# A minibinder against the urease accessory protein UreE

The target was UreE from Xanthomonadales, possibly a single domain of it, and the starting design was a 65-residue, two-helix minibinder.

Target sequence: MLIHLHALHDAPPTGVDALPLPLDVEARTRSRQRLRLADGRELAIALPAGTALTPGQCLCSEDGLCFRIEAAPQPVLEVRAPDALTLLRAAYHLGNRHIPLEVRVEWLRLEPDPVLADMLQRLGCQVDAVERPFQPEAGAYGGGHRHGHDDTFADDMALAQAVFQRHAPADERDPHASLAALPFRHGRPT

Starting binder sequence: PTREEILEMLYNQLGAYMVLAQLLHDQENRAYAAGDMDRGERVEAEDNATRAEMREVVAKLQAMQ

The two are predicted to dock like this:
Amino acid sequence: MLIHLHALHDAPPTGVDALPLPLDVEARTRSRQRLRLADGRELAIALPAGTALTPGQCLCSEDGLCFRIEAAPQPVLEVRAPDALTLLRAAYHLGNRHIPLEVRVEWLRLEPDPVLADMLQRLGCQVDAVERPFQPEAGAYGGGHRHGHDDTFADDMALAQAVFQRHAPADERDPHASLAALPFRHGRPT
Amino acid sequence: PTREEILEMLYNQLGAYMVLAQLLHDQENRAYAAGDMDRGERVEAEDNATRAEMREVVAKLQAMQ
């Protein structure tokens, strides 16, 4: 009854018929969750914390059952404009505010927001509330607030390690300045 | 306690929290990998709480330099 999905692949395995797994953008940010399929089967996704899911990837069980991740249709604003410059300016303003945004030549998509809809209309855009797949662009910082938000462990440990090394006893030819400083090293300071 | 004694105490606490957080994170990942969602969620809460304490020690050390 419960299908445990613990392996993530970047593409469907050759020779395996992967079942579609439609997930909206929020569900794709969770590496650990329980889902119920329309046929009543329950899935448990259990990946390392902070793992984000991307449409086109496959989740597989230990017994070889695979699911292809797809972008589920969800409520979005679809934005169009009478000319390309208007649409480009809209994308620029939304990007400056770190709004998760899907960008195409002829349209933009973003999550519904009545204030943003009003702003876009005032900029000269046509704004429609529709149900569509949504796959926002990845940014230089990881594409906004929804990519793998469930784990900050690496960031916490990196800062802690830097502060710990700053306060480690100095002045020894031996890199083992004290037991407290050295037992935590996976890789010694290089 | 002197400033130097406070710094040594915080340094030792930070080291202890880093070890504990790593152990909890490894246990968390193993629980999820084994499909034990309930245990994974419980250990994840401990990991998060431990790292919150670790962040406080980091902030204190940064403030005293």
């Amino acid at each position: 009854m419960l299908i445990h999905l613990h392996a993530l692949h970047d593409a469907p395995p050759t020779g395996v018929d992967a079942l579609p797994l439609p997930l909206d953008v929020e569900a794709r940010t969770r590496s650990r969750q329980r889902l119920r399929l329309a046929d009543g089967r329950e899935l448990a996704i259990a990946l390392p914390a902070g793992t984000a899911l991307t449409p086109g990837q496959c989740l597989c069980s230990e017994d070889g059952l695979c699911f292809r991740i797809e972008a589920a249709p969800q409520p979005v604003l679809e934005v169009r404009a009478p000319d390309a410059l208007t649409l480009l300016r809209a994308a620029y303003h939304l990007g400056n505010r770190h709004i998760p945004l899907e960008v195409r030549v002829e349209w933009l998509r973003l999550e519904p927001d009545p204030v943003l809809a009003d702003m876009l209309q005032r900029l000269g855009c046509q704004v429609d509330a529709v149900e569509r797949p949504f796959q926002p662009e990845a940014g230089a910082y990881g594409g906004g607030h929804r990519h793998g938000h469930d784990d900050t462990f690496a960031d916490d440990m990196a800062l802690a390690q830097a502060v710990f090394q700053r306060h480690a006893p100095a002045d020894e030819r031996d890199p083992h300045a004290s037991l407290a400083a050295l037992p935590f090293r996976h890789g010694r300071p290089t | 306690p002197t400033r130097e004694e406070i710094l040594e105490m915080l340094y030792n606490q930070l080291g202890a929290y880093m070890v504990l957080a790593q152990l909890l994170h490894d246990q968390e990942n193993r629980a999820y990998a084994a499909g034990d969602m309930d245990r994974g969620e419980r250990v994840e809460a401990e990991d998060n709480a431990t790292r919150a304490e670790m962040r406080e020690v980091v902030a204190k050390l940064q403030a005293m330099q």

The binder lay along a target helix, with Tyr11, Leu14, Met18, Met54 and Val58 covering UreE's nonpolar Met157, Ala160, Val163 and Phe164. Near the turn between its helices, it met a strand surface carrying the target's Arg32 and Arg34. All structures and binding outcomes here were computed, not measured. Every mutation was in the binder, and each trial was built on and compared with the best design so far.

## The helix face and strand surface

Trial 1 combined Tyr11Ala and Arg55Asn. Tyr11 had rested against the target's Phe164, His167, Ala168 and Pro169, while Arg55 formed a salt bridge with its Asp156. The variant ranked far lower and could not be placed reliably. Loss of the ring, the charge or both may have been responsible.

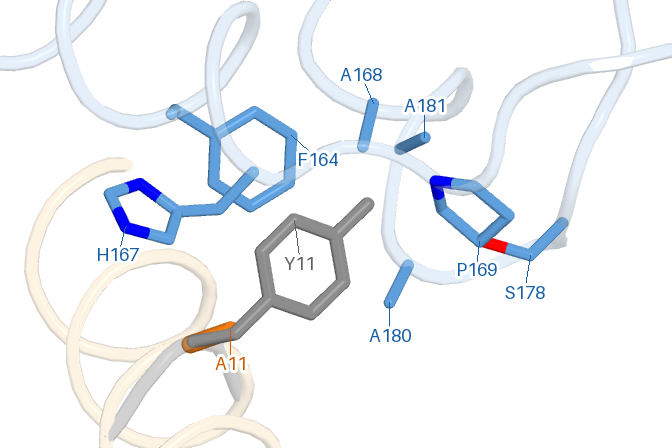
Tyr11Ala laid onto the earlier pose near Phe164 and His167, with the old side chain gray, the new one orange and target residues blue. These views use one predicted model apiece and draw its polar contacts as dashes; the text counts only contacts that most of the models share.

Trial 2 introduced Leu7Ile and Glu44Asp. Leu7 had grazed UreE's His167, and Glu44 had no stable partner on the target. Binding was predicted to weaken, and the pose became uncertain. The contacts do not explain this, although both replacements are less suited to helices.

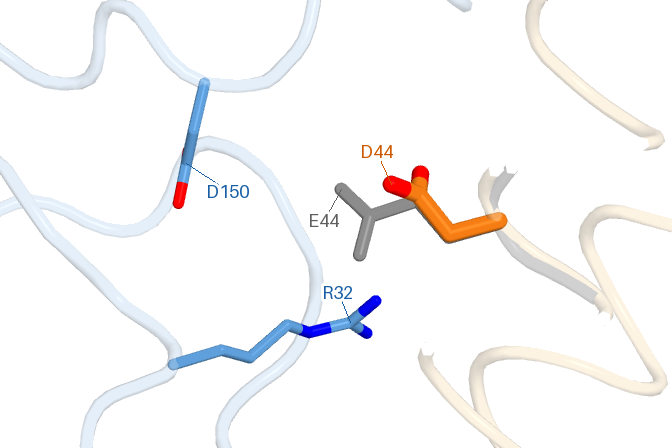
Glu44Asp overlaid on the earlier pose, near the target's Arg32 and Asp150.

In trial 3, Leu14Val, Asn29Trp and Gln65Asn altered packing against the target's Val163 and Phe164 and hydrogen bonds to its Arg32 and Arg166, respectively. The design underperformed in silico, with no dependable pose. The shorter residues may have lost reach, and tryptophan may have been too bulky.

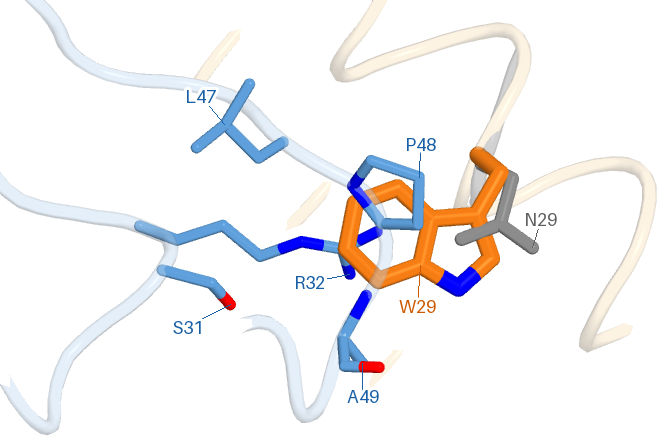
Asn29Trp overlaid on the earlier pose, near the target's Ser31 and Arg32.

Trial 4 comprised Tyr11Glu, Arg51Tyr and Gln62His. Besides Tyr11's packing, these affected Arg51, which engaged UreE's Thr152, Phe153 and Asp156, and Gln62, which lay against its Val163. Predicted affinity decreased sharply, and placement was unreliable. A carboxylate plausibly suited the largely nonpolar site of Tyr11 poorly, though its effect was not isolated.

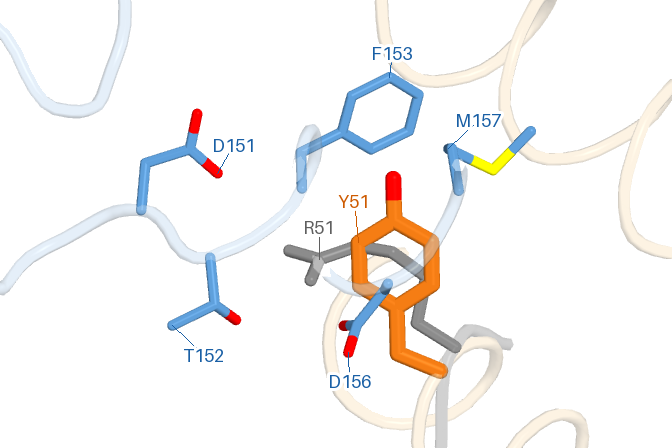
Arg51Tyr overlaid on the earlier pose, near the target's Thr152, Phe153 and Asp156.

Trial 5 made Asn29Glu, Tyr32Leu and Met37Tyr. Asn29 had hydrogen-bonded to the target's Arg32, Tyr32 had covered its Arg32 and Ala46, and Met37 its Arg34 and Ala44. The variant ranked lower and lacked a trustworthy pose. Exchanging ring and aliphatic shapes may have spoiled the fit to the strands.

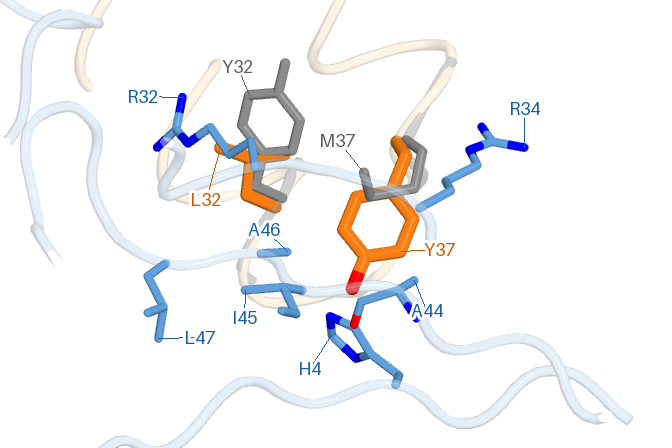
Tyr32Leu and Met37Tyr overlaid on the earlier pose, near the target's Arg32, Arg34, Ala44 and Ala46.

## Around the target's Phe153

Trial 6 brought together Asn12Asp, Leu20Ile and His25Tyr. Only His25 had a steady contact, with UreE's Phe153. The combination outperformed the starting design in silico and was carried forward. Tyr25 kept that packing and hydrogen-bonded to the target's Asp151, while the other new residues stayed unengaged. The pose shifted, costing Tyr11 and Val58 some packing. A ring with a hydroxyl tip probably suited these adjoining aromatic and acidic residues.

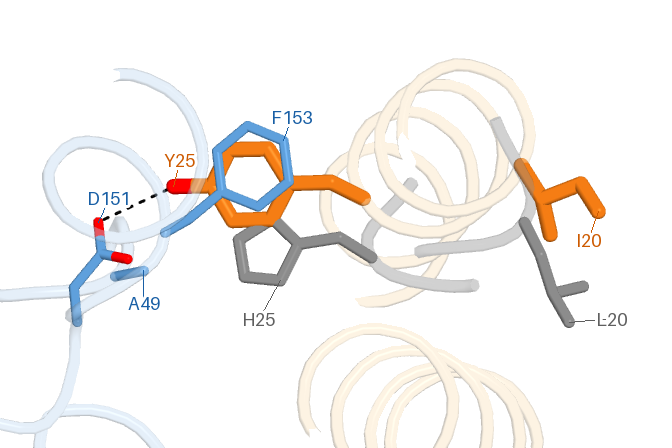
His25Tyr and Leu20Ile, with the target's Ala49, Asp151 and Phe153.

Trial 7 paired Tyr17Leu, at a position without steady contact, with Asp47His, where aspartate had just reached the target's Phe153. Predicted affinity increased, and both were kept. His47 settled against Phe153, Leu17 brushed UreE's Leu182, and Arg51 gained a hydrogen bond to the backbone of its Thr152. Removing an acid near this acidic stretch may have helped.

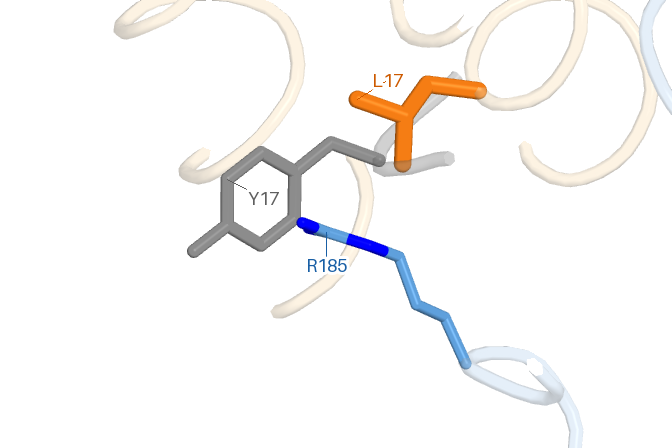
Tyr17Leu, with the target's Arg185.

Trial 8 tested Ala21Met and Leu23Gln. Ala21 had only skimmed the target's Phe153 and Met157, and Leu23 had no lasting contact. The pair was predicted to be advantageous and was retained. Met21 packed against both target residues, probably filling space that alanine left empty, while Gln23 remained free. Tyr25 gained packing on UreE's Asp151 and Arg51 on its Asp156, although Arg51 released Thr152 and Phe153.

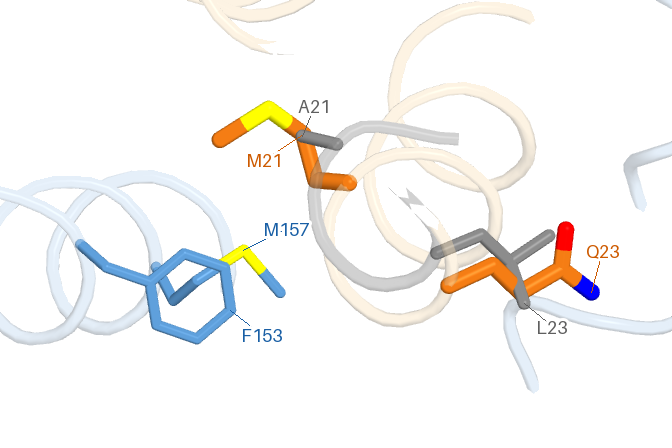
Ala21Met and Leu23Gln, with the target's Phe153 and Met157.

In trial 9, Gln22Asn shortened a residue lying on UreE's Phe153, and Glu53Leu replaced one with no steady contact. The pair was predicted to be highly damaging. Asn22 only grazed the target's Phe153 and Met157, Leu53 found no partner, and Ala16 and Val19 lost packing on its Leu182 and Leu179. Glutamine's extra reach may have mattered.

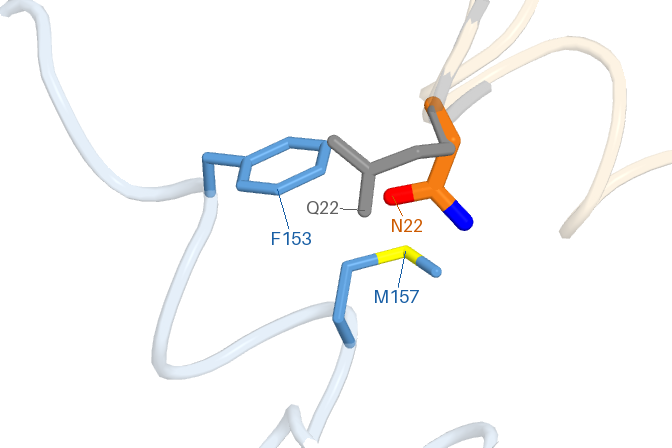
Gln22Asn, with the target's Phe153 and Met157.

## The His167 end and the arginine patch

Trial 10 combined Arg30Ala, His47Arg and Leu61Tyr. Arg30 had been unengaged, His47 by now only brushed the target's Phe153, and Leu61 lay on its Val163. The variant ranked higher and became the best design so far. Tyr61 retained Val163 and both packed against and hydrogen-bonded to UreE's His167, whereas Ala30 and Arg47 made no steady contact. In the shifted pose, Glu8 also bonded to His167 and Arg51 formed a salt bridge with the target's Asp156, while Ala16 and Val19 lost peripheral packing. Tyrosine's polar ring was the likeliest contributor.

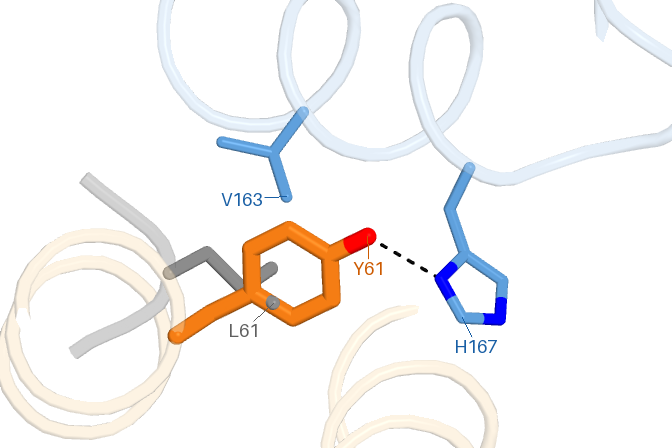
Leu61Tyr, with the target's Val163 and His167.

Trial 11 introduced Tyr25Val and Tyr32Thr, replacing the rings that met UreE's Asp151 and Phe153 and its Arg32 and Ala46, respectively. Binding was predicted to weaken greatly, and no reliable pose emerged. Short, branched side chains probably could not cover these surfaces.

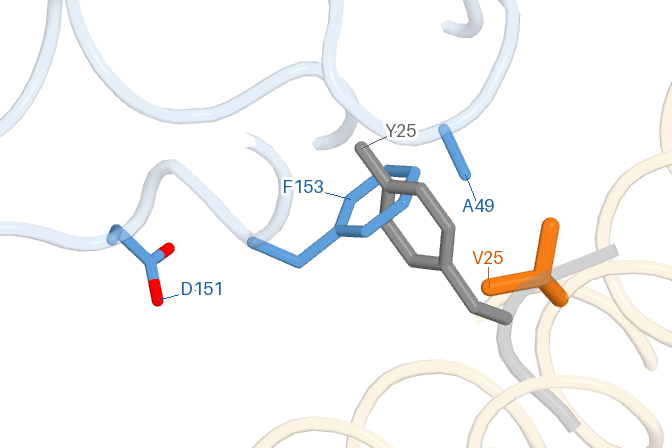
Tyr25Val, with the target's Ala49, Asp151 and Phe153.

Trial 12 made Gly35Ser, in the turn that grazed the target's His4, and Asp38Tyr, at a salt bridge to its Arg34. The design ranked far lower, with its position unresolved. Tyrosine could not supply the negative charge, and serine may have strained the turn.

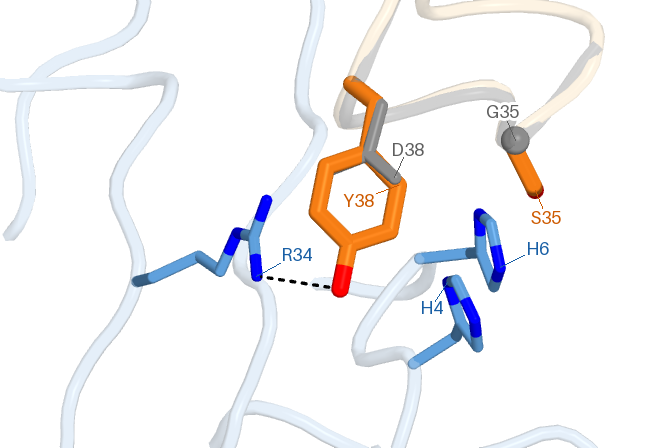
Gly35Ser and Asp38Tyr, with the target's His4, His6 and Arg34.

## Along the target helix

Trial 13 comprised Leu14Tyr, Asn29Arg and Gln62Thr. Leu14 had sat on UreE's Ala160 and Val163, Asn29 had bonded to its Arg32, and Gln62 had skimmed its Leu159. Predicted affinity decreased steeply, and the pose was uncertain. Tyrosine may have crowded the helix face, and Arg29 may have repelled the target's Arg32.

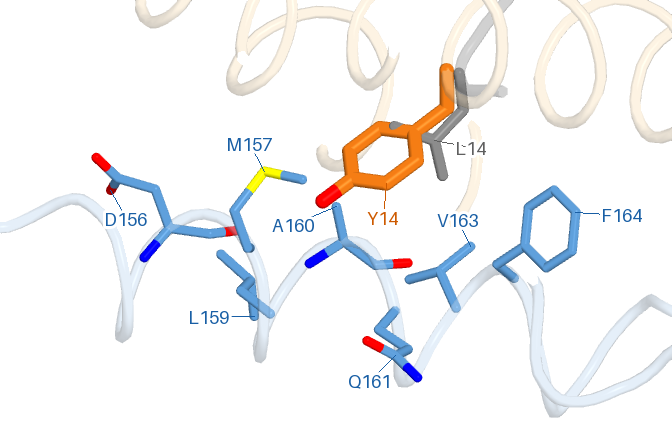
Leu14Tyr overlaid on the earlier pose, near the target's Ala160, Val163 and Phe164.

Trial 14 joined the reversions Met21Ala and Tyr61Leu with Asn29Glu. The outgoing residues had contacted the target's Phe153, its Val163 and His167, and its Arg32, respectively. The variant underperformed by a wide margin in silico. Ala21 still touched Phe153 and Glu29 formed a salt bridge with Arg32, but the pose moved and both Leu61 and Glu8 lost His167. Leu14 and Met18 also lost packing. The new charge pair and added packing elsewhere apparently could not compensate.

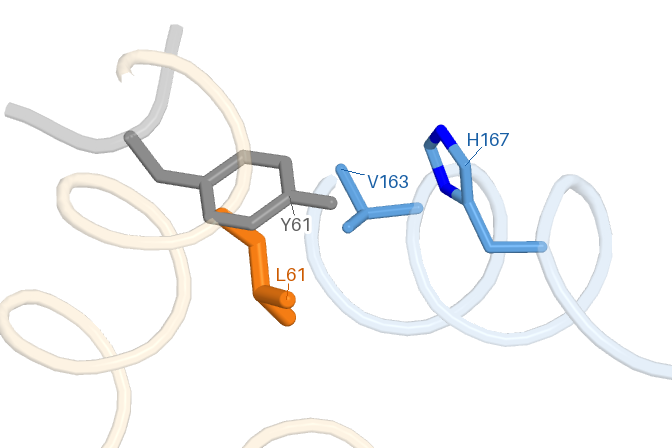
Tyr61Leu, with the target's Val163 and His167.

Trial 15 tested Leu7Ala, Tyr11His and Arg51Ile. Leu7 had brushed UreE's His167, Tyr11 had lain on its Phe164 and His167, and Arg51 had bonded to its Thr152 and Asp156. The set was predicted to be tolerated, ranking about level, and was not adopted. Ala7 and Ile51 made little or no contact. His11 packed on the target's Phe164, Ala168 and Pro169 and hydrogen-bonded to the Phe164 backbone. In a shifted pose, this and new packing by Ala16, Val19 and Met54 may have offset the lost bonds to His167 and Asp156.

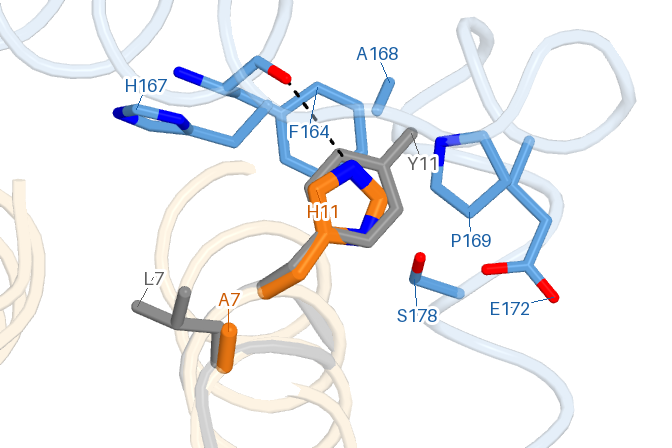
Tyr11His and Leu7Ala, with the old binder laid onto the new pose, near the target's Phe164, His167 and Pro169.

Trial 16 introduced Gly15Met, Arg51Tyr and Gln62Ile. Gly15 and Gln62 had lightly touched the target's Phe164 and Leu159, respectively, while Arg51 engaged its Thr152 and Asp156. The combination was predicted to weaken binding severely. Met15 packed on Phe164, Tyr51 touched only Thr152, and Ile62 had no steady contact. As the pose moved, Met18 left Phe164, Gln22 left UreE's Phe153, and Tyr25 lost its bond to Asp151. Since Arg51 had been replaceable in trial 15, added bulk at position 15 or 51 is a likelier explanation than the lost charge alone.

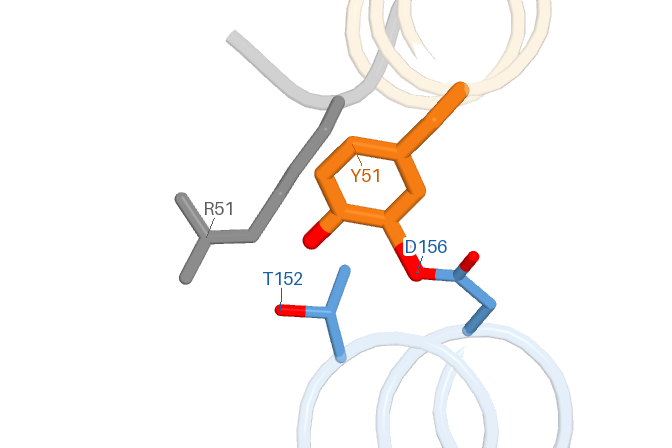
Arg51Tyr, with the target's Thr152 and Asp156.

## The overall interface

The best design came from trial 10. It ranked far higher than the start and had a confidently predicted interface. It carried Asn12Asp, Tyr17Leu, Leu20Ile, Ala21Met, Leu23Gln, His25Tyr, Arg30Ala, Asp47Arg and Leu61Tyr.

Final binder sequence: PTREEILEMLYDQLGALMVIMQQLYDQENAAYAAGDMDRGERVEAERNATRAEMREVVAKYQAMQ

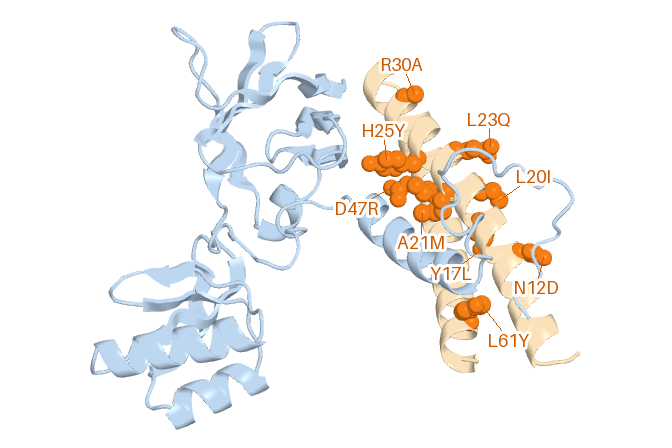
The final complex, with the target pale blue, the binder pale orange and side chains that differ from the start as orange spheres.

Mutations always came in groups, so single-position preferences are inferences. The predictions favor aliphatic binder residues at 14, 18, 54 and 58 against the target helix, and a ring at 11 against its Phe164. They favor Met21 and Gln22 beside UreE's Phe153, with tyrosines at 25 and 61 to combine packing with hydrogen bonds to its Asp151 and His167. On the strands, they favor Tyr32 and Met37 for packing, Asn29 as a neutral hydrogen-bonding partner, and acids at 28, 38 and 41 facing the target's Arg32 and Arg34. Arginines at 51 and 55 complement its Asp156, although Arg51 appeared replaceable.

The predictions argue against removing the rings at 11, 25, 32 or 61, shortening Gln22, adding bulk at 14, 15 or 51, altering the Gly35 turn, and placing positive charge or removing negative charge opposite the target's arginines.